Design review of a minibinder against echidna interferon beta

The site on interferon beta from the short-beaked echidna, Tachyglossus aculeatus aculeatus, posed a problem of mixed chemistry. Leucine, methionine and phenylalanine side chains lay among lysines and arginines, so a binder had to cover nonpolar surface while accommodating charged groups that are costly to remove from water.

Target sequence: QSYLELYSHQWLNNWKSLHLLNELDGQFPLHCLKESMNFKLPAEMLHPHQFQQENATEAIHDLLQQIFNIFSRNHSQTGWDEAIVEKFLHGVHQEMVWLELFLEEEMGWENSTLRRDISLHIKSYFKRMMDYLKGRNYSSCAWEVIRMETKRSCLVIYRLTRKLKK

Starting minibinder, 79 residues: MLSKKEKEELMEKAQIKAIKDYLKVNGGKVDPDNKEDKDTVYNVSRYTLIDIAKGEVDDNEEILKFFNKKWKELSKKLQ

Structure prediction before any mutation:
Amino acid sequence: QSYLELYSHQWLNNWKSLHLLNELDGQFPLHCLKESMNFKLPAEMLHPHQFQQENATEAIHDLLQQIFNIFSRNHSQTGWDEAIVEKFLHGVHQEMVWLELFLEEEMGWENSTLRRDISLHIKSYFKRMMDYLKGRNYSSCAWEVIRMETKRSCLVIYRLTRKLKK
Amino acid sequence: MLSKKEKEELMEKAQIKAIKDYLKVNGGKVDPDNKEDKDTVYNVSRYTLIDIAKGEVDDNEEILKFFNKKWKELSKKLQ
């Protein structure tokens, strides 16, 4: 399997995931405005020139794994359509499966190229999001903030996915 | 591909909408020197920009620089 095939698969599913996040709710609700938060997305994620195909693949997988983990539970207060949440999680999981197969076939797990500090910064970013949800008792407004931040994370994944094309 | 002018128009539009939305929930007031007001409006403007730019304006440094450049002008003008 080539990076071009991986790129094509991931690109389509990145679009589907963003669409499903929009379907959960429309615009960010006015009554939630003062609960907005800066989760300090890691700077290296905003400047993808330091990524090559191999470590971009690993970074995308790390991001998707964290997104899957956050959305897997504790969203019952949102009133979101569970069928849409299930479709979103399924799409994220499908992306992860393709990336895992590619990483196993082309690189081997023991040959990780992603810097440890970048991996830790991704984990810390998502921990801030999860701590925020927990601290707000998984409220509907807190979830709306997380939904918007996850859209931002999906855009980061989109930019990293473009590295696979090269 | 968006030109620099087009990106700046979207960033300004997002900031204007964010200020107007904040005024609605903050008693018709925004204080340009208040950190909480500024931070909230900035976060809301980023959310708005995601939607209206469809992901084509995503450079955090560029967005923050533009926001800071226009912040006092727009917050005073729109009150």
């Amino acid at each position: 399997q080539s990076y071009l095939e991986l790129y094509s698969h991931q690109w389509l599913n990145n679009w589907k995931s963003l669409h499903l996040l929009n379907e959960l709710d429309g615009q960010f609700p006015l009554h939630c405005l003062k609960e907005s938060m800066n989760f300090k997305l890691p700077a290296e994620m905003l400047h993808p020139h330091q990524f090559q195909q191999e470590n971009a693949t690993e970074a995308i997988h790390d991001l998707l794994q964290q997104i899957f983990n956050i959305f897997s539970r504790n969203h019952s207060q949102t009133g979101w359509d569970e069928a849409i949440v299930e479709k979103f999680l399924h799409g994220v999981h499908q992306e992860m499966v393709w990336l895992e197969l590619f990483l196993e076939e082309e690189m081997g797990w023991e040959n990780s190229t992603l810097r440890r500090d970048i991996s830790l910064h991704i984990k810390s970013y998502f921990k801030r999001m999860m701590d925020y949800l927990k601290g707000r008792n998984y409220s509907s407004c807190a979830w709306e903030v997380i939904r918007m931040e996850t859209k931002r994370s999906c855009l980061v994944i989109y930019r990293l996915t473009r590295k696979l094309k090269k | 591909m968006l030109s620099k002018k087009e990106k700046e128009e979207l960033m300004e539009k997002a900031q204007i909408k964010a200020i107007k939305d904040y005024l609605k929930v903050n008693g018709g007031k925004v204080d340009p020197d208040n950190k909480e007001d500024k931070d909230t409006v900035y976060n809301v403007s980023r959310y708005t920009l995601i939607d209206i730019a469809k992901g084509e304006v995503d450079d955090n440094e560029e967005i923050l620089k533009f926001f800071n450049k226009k912040w006092k002008e727009l917050s005073k003008k729109l009150q």

All structures and outcomes came from computational prediction, and none was confirmed by experiment.

In the starting model, D21, Y22 and V25 on the binder's first helix, with N26 in the following loop, lay against target L30, L33 and K34. The second helix ran from target L33, S36 and M37 past F28 and M148 to K151 and L155. Beyond it, binder D58 met target R159, and binder N60 met target L46 and R152. Each variant was made from the best design so far, called the reference, and compared with it.

1. With T40Y, predicted binding deteriorated relative to the starting design. Binder T40, on the second helix, had only grazed target L33, K34 and S36. A tyrosine ring may have been too large for that space, but the variant could not be placed reliably on the target, so crowding remained a guess. The substitution was dropped.

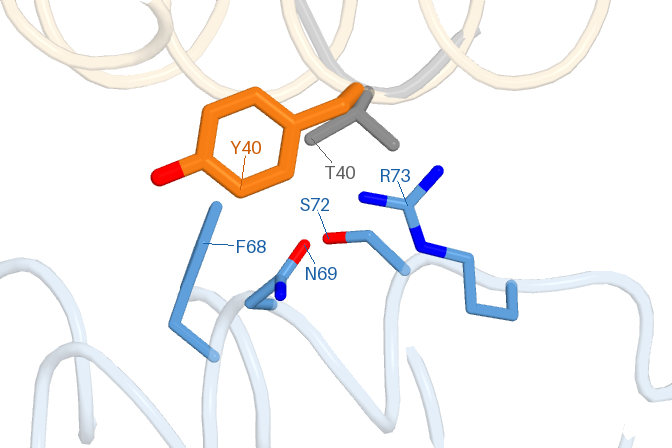
T40Y with the old binder laid onto the new pose, showing the old side chain in gray, the new one in orange, and target F68, N69, S72 and R73 in blue. In every panel, a dashed line is a polar contact in that particular model; a bond that most other predictions lack is treated as absent in the text.

2. D21Y/V25I/E61D was expected to weaken binding. On the binder's first helix, D21 had rested against target L30, while V25 had touched L30 and L33 and made a backbone hydrogen bond to K34. Binder E61, on the third helix, had no steady partner. Enlarging both neighbors of target L30 may have spoiled the fit, although no trustworthy pose emerged and no single substitution could be blamed. None was retained.

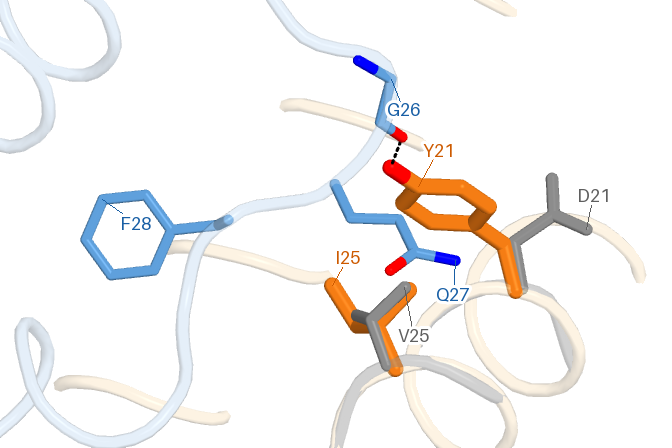
V25I and D21Y with target G26, Q27 and F28, the old binder overlaid on the new pose.

3. As a variant of the reference, V25Y was a weaker predicted binder of the target. It replaced the compact valine that the first helix presented to target L30 and L33 with a long aromatic side chain, whose contacts were uncertain. The result suggested limited room beside those leucines, which would also fit the preceding variant containing V25I. Valine stayed.

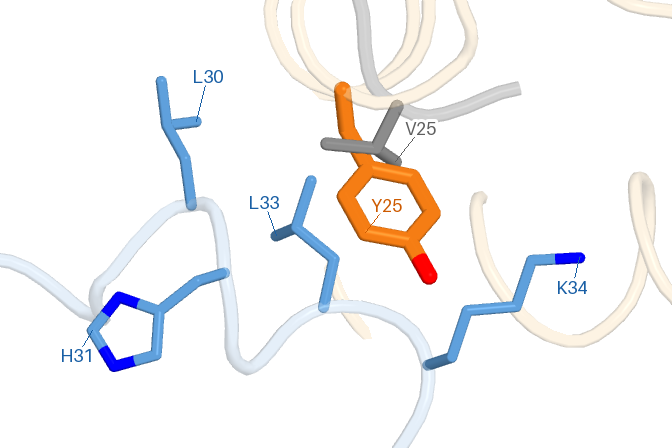
V25Y with target L30, H31, L33 and K34.

4. With T40I, modelled binding persisted essentially unchanged. Isoleucine kept the branched shape of threonine while replacing its hydroxyl with hydrocarbon, a plausible match for the edge of target L33. No dependable pose showed whether it made that contact. Binder position 40 appeared to tolerate isoleucine better than tyrosine, but the starting design remained the reference.

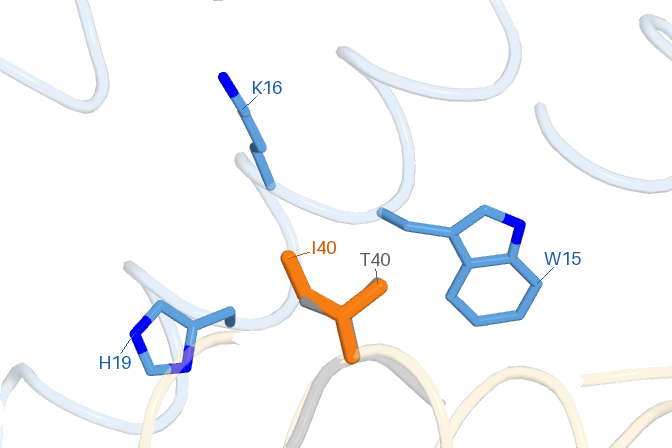
T40I with target W15, K16 and H19, the old binder overlaid on the new pose.

5. Y47V was expected to weaken binding. From the binder's second helix, Y47 had reached target F28, S36 and M148, spanning loop and helical parts of the site. Valine is also hydrophobic, but it probably lacked the length and broad face to cover that surface. Its own placement was unresolved, and tyrosine was kept.

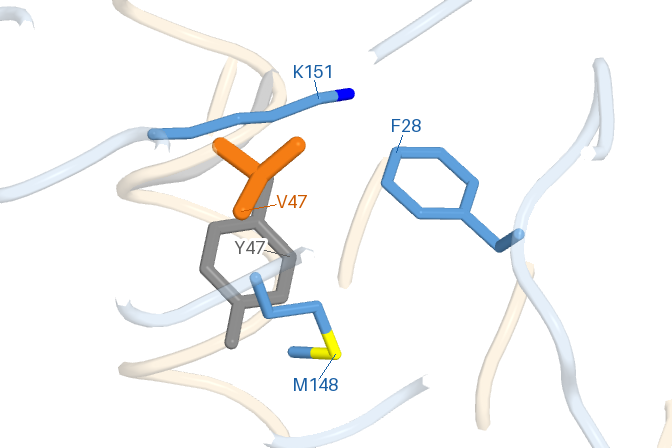
Y47V with target F28, M148 and K151, the old binder overlaid on the new pose.

6. The V25I/R46H/Y47M variant was computed to be a weaker binder than the reference. Binder R46 had sat close to target R152, so a mostly neutral histidine could have eased repulsion between like charges. However, the variant also removed the binder's Y47 ring and enlarged V25 beside target L30 and L33. Any benefit at position 46 may have been masked, and there was no reliable pose to help separate the effects. The set was discarded.

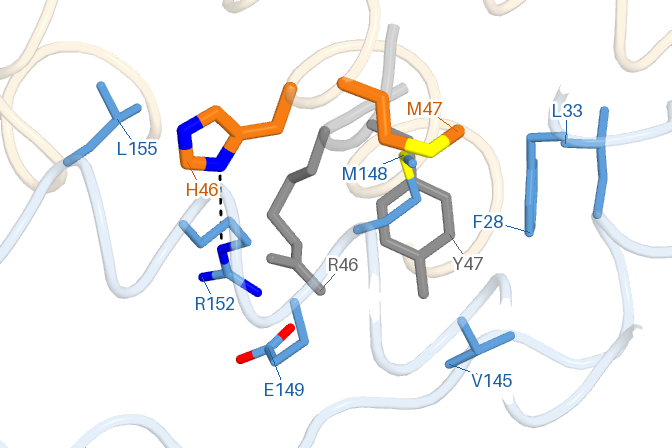
Y47M and R46H with target F28, L33, V145, M148, E149, R152 and L155.

7. With N43Y, predicted binding deteriorated. Binder N43, on the second helix, had lain against S36 and M37 in a target loop. A small polar amide may have suited that close approach better than a bulky ring, though the tyrosine's contacts could not be established. The reference kept its asparagine.

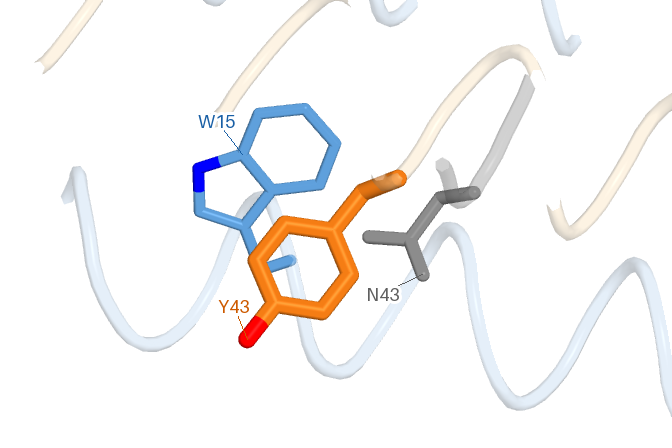
N43Y with target W15, the old binder overlaid on the new pose.

8. K17N/V44M/N60T was expected to weaken binding. Binder K17 had brushed target Q27, V44 had packed against target L33, and N60 had touched target L46 while hydrogen bonding to R152. Methionine might have crowded L33, and threonine might have fallen short of R152. With a change on each helix and an uncertain pose, neither explanation could be singled out. The reference stood.

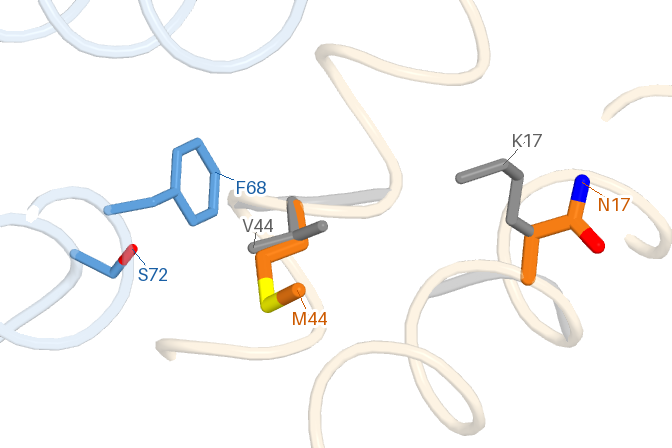
V44M and K17N with target F68 and S72, the old binder overlaid on the new pose.

9. As a variant of the reference, N60E was a far stronger predicted binder. On the binder's third helix, the glutamate preserved the contact with target L46 and replaced the hydrogen bond to R152 with a salt bridge. Its negative charge and extra reach probably made it a better partner for the arginine. Elsewhere, binder T40 settled against target L33, suggesting that the benefit extended across the interface. N60E was carried forward as the new reference.

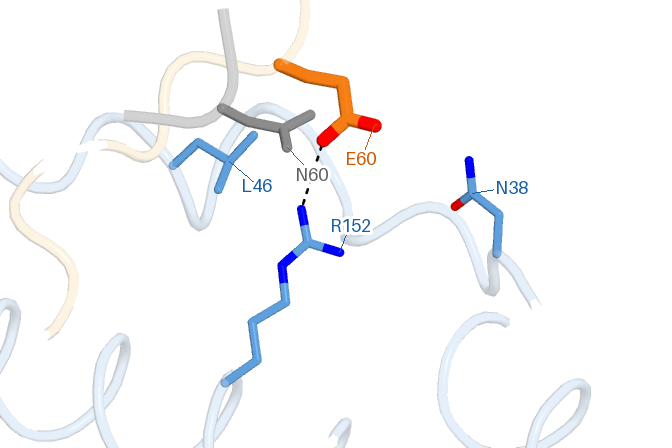
N60E with target N38, L46 and R152.

10. With D39N, modelled binding deteriorated sharply relative to the new reference. Binder D39, on the second helix, had no steady target contact, and the variant had no dependable pose, so contacts did not explain the loss. The aspartate's charge might have attracted the basic site from a distance or stabilized the binder's own helix. It was retained.

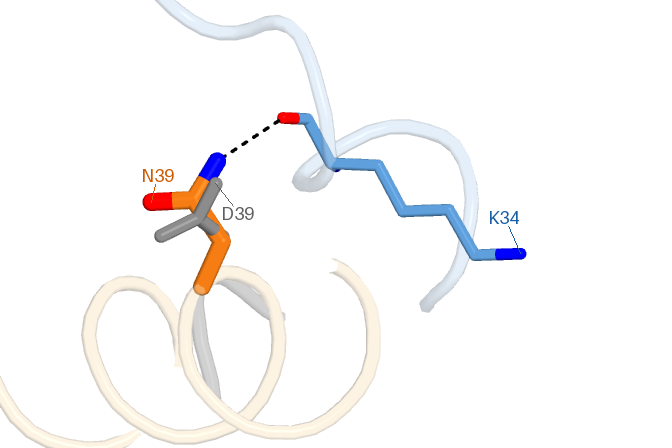
D39N with target K34, the old binder overlaid on the new pose.

11. N26W/D58V/E60Q was expected to weaken binding greatly. In the reference, binder N26 had hydrogen bonded to target K34, while D58 and E60 had formed salt bridges with target R159 and R152, respectively. The variant removed both charges and put a large ring in the loop at position 26, and its placement was unreliable. Losing the E60 charge was a plausible cause given variant 9, but its share was not isolated. All three substitutions were dropped.

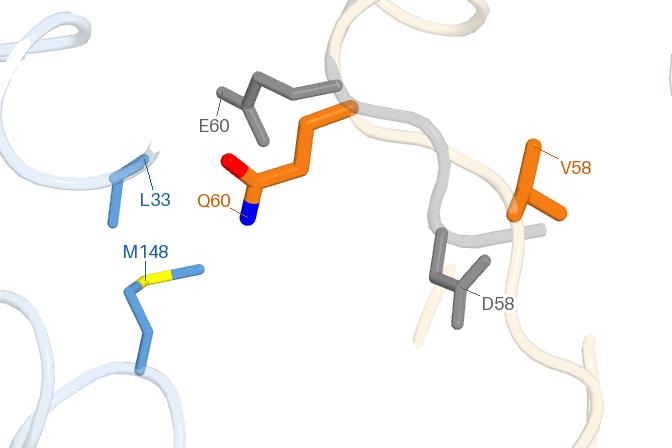
E60Q and D58V with target L33 and M148, the old binder overlaid on the new pose.

12. The K38Y/T40I/K54M variant was a stronger binder in the prediction. Binder I40 lay against both target L33 and K34, where threonine had engaged only L33. Binder Y38, like the lysine before it, had no steady partner, and M54, in a loop, made a new glancing contact with target W15. Target M37 lost its contact with binder N43 and its backbone hydrogen bond with binder Y47. Broader nonpolar packing at position 40 may have helped, but T40I alone had been neutral in the starting design, and removing two lysines could also have reduced repulsion from the basic site. The credit belonged to the set, and all three joined N60E in the reference.

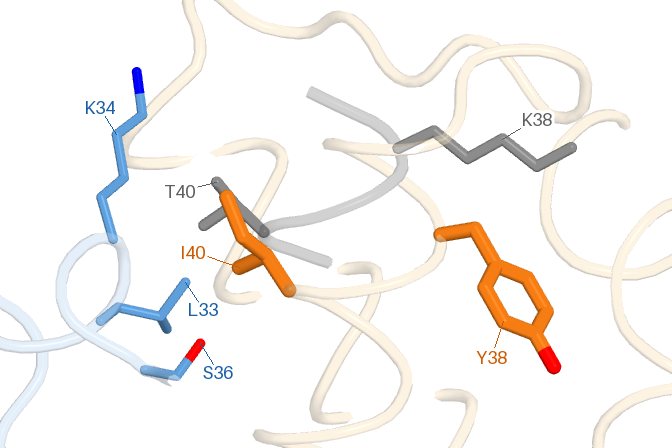
T40I and K38Y with target L33, K34 and S36.

13. With D21S/Y47V/I50W, computed binding deteriorated severely. Binder D21 had contacted target L30, Y47 had covered target F28, S36 and M148, and I50 had fitted against target K151, R152 and L155. Y47V had already been unfavorable alone, and a tryptophan one helical turn away may have added crowding. No credible pose was available to test that reading or to assess the serine. The reference was unchanged.

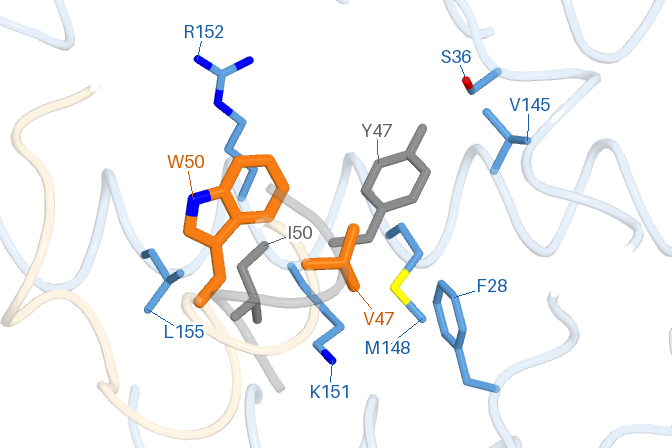
Y47V and I50W with target F28, S36, V145, M148, K151, R152 and L155.

14. V44S was expected to weaken binding. Valine on the binder's second helix had packed against target L33, which the smaller, polar serine scarcely reached. Binder V25 also lost its packing against target L33 and K34, as did N26 against K34. New or firmer contacts from binder N43, M54 and G55 to target M37, W15 and R159, respectively, evidently did not compensate. Nonpolar cover around L33 appeared to matter more, and valine stayed.

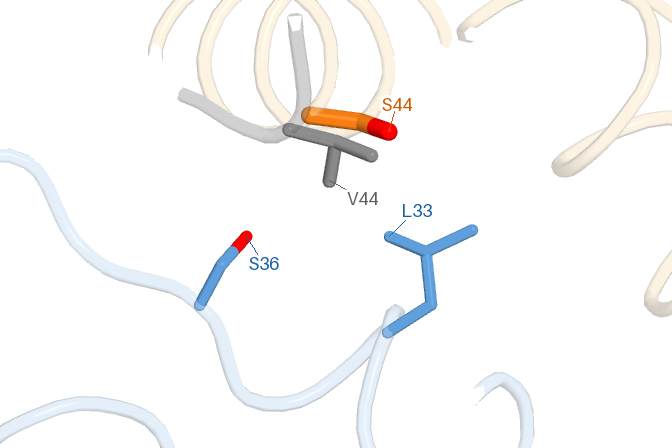
V44S with target L33 and S36.

15. As a variant of the reference, D58L was predicted to be about equally effective. In this reference, the binder's loop aspartate had rested against target Y158 and R159, whereas leucine found no steady partner. Binder R46 gained a salt bridge with target E149, and N43 and Y47 regained their contacts with target M37, but some packing around target L33 and K34 was lost. These shifts may have cancelled out, suggesting that D58 was dispensable in this setting. The substitution was not adopted.

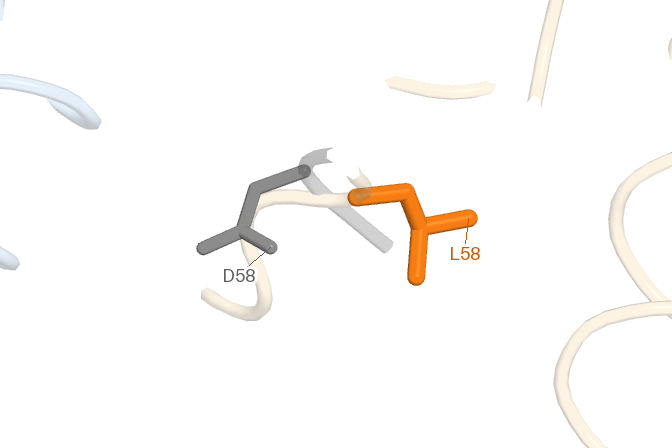
D58L with the old binder overlaid on the new pose and no target residue near enough to be drawn.

16. With Y22W, predicted binding improved. On the binder's first helix, tryptophan contacted target L33 and K34 just as tyrosine had, and its larger ring may have covered the leucine and the lysine's hydrocarbon stem more fully. Binder N43 again touched target M37, and Y47 recovered its hydrogen bond to the M37 backbone. The gain came even though target K34 lost its packing with binder V25 and N26 and its hydrogen bond to N26. Y22W was carried forward.

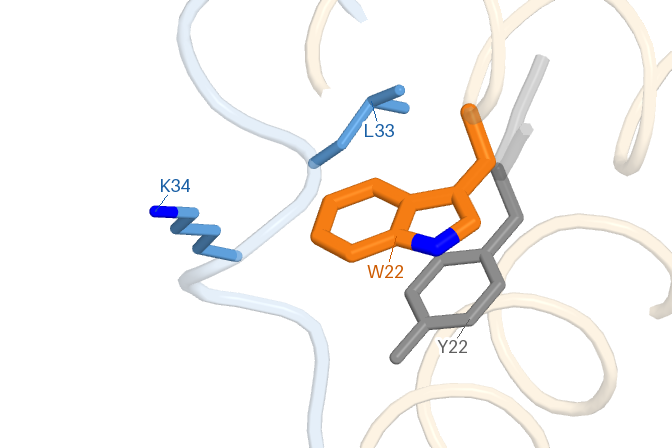
Y22W with target L33 and K34.

The best design overall was variant 16, which differed from the start by Y22W/K38Y/T40I/K54M/N60E. It was predicted to bind far better than the starting design, and its interface was modelled with confidence.

Final sequence: MLSKKEKEELMEKAQIKAIKDWLKVNGGKVDPDNKEDYDIVYNVSRYTLIDIAMGEVDDEEEILKFFNKKWKELSKKLQ

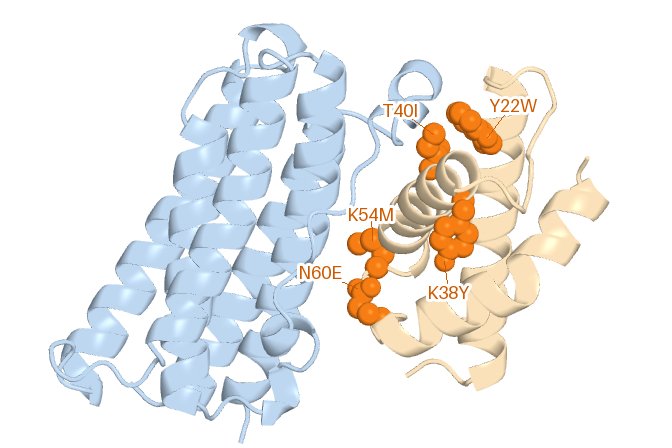
The whole final complex, with the target in pale blue, the binder in pale orange and the side chains that differ from the start as orange spheres.

Taken together, the predictions favored a binder that surrounded target L33 with nonpolar side chains and offered acidic partners to the nearby basic helix. The clearest single gain came from glutamate at binder position 60, facing target R152. Binder D51 paired with target K151 but was never varied, while D58, which paired with target R159 in the final model, could be replaced by leucine at little predicted cost. Around target L33, the favored binder residues were a large aromatic at 22 and compact valines at 25 and 44. Isoleucine at 40 joined that cluster, though it brought a gain only in company with Y38 and M54. At binder position 47, the predictions favored tyrosine, whose ring covered target F28 and M148 and which also hydrogen bonded to the M37 backbone.

The predictions disfavored tyrosine at binder positions 25, 40 and 43, a small polar residue at 44 and a short side chain at 47. They also argued for keeping the negative charge at 60 and against neutralizing binder D39, whose replacement was very costly even though it had no steady contact with the target.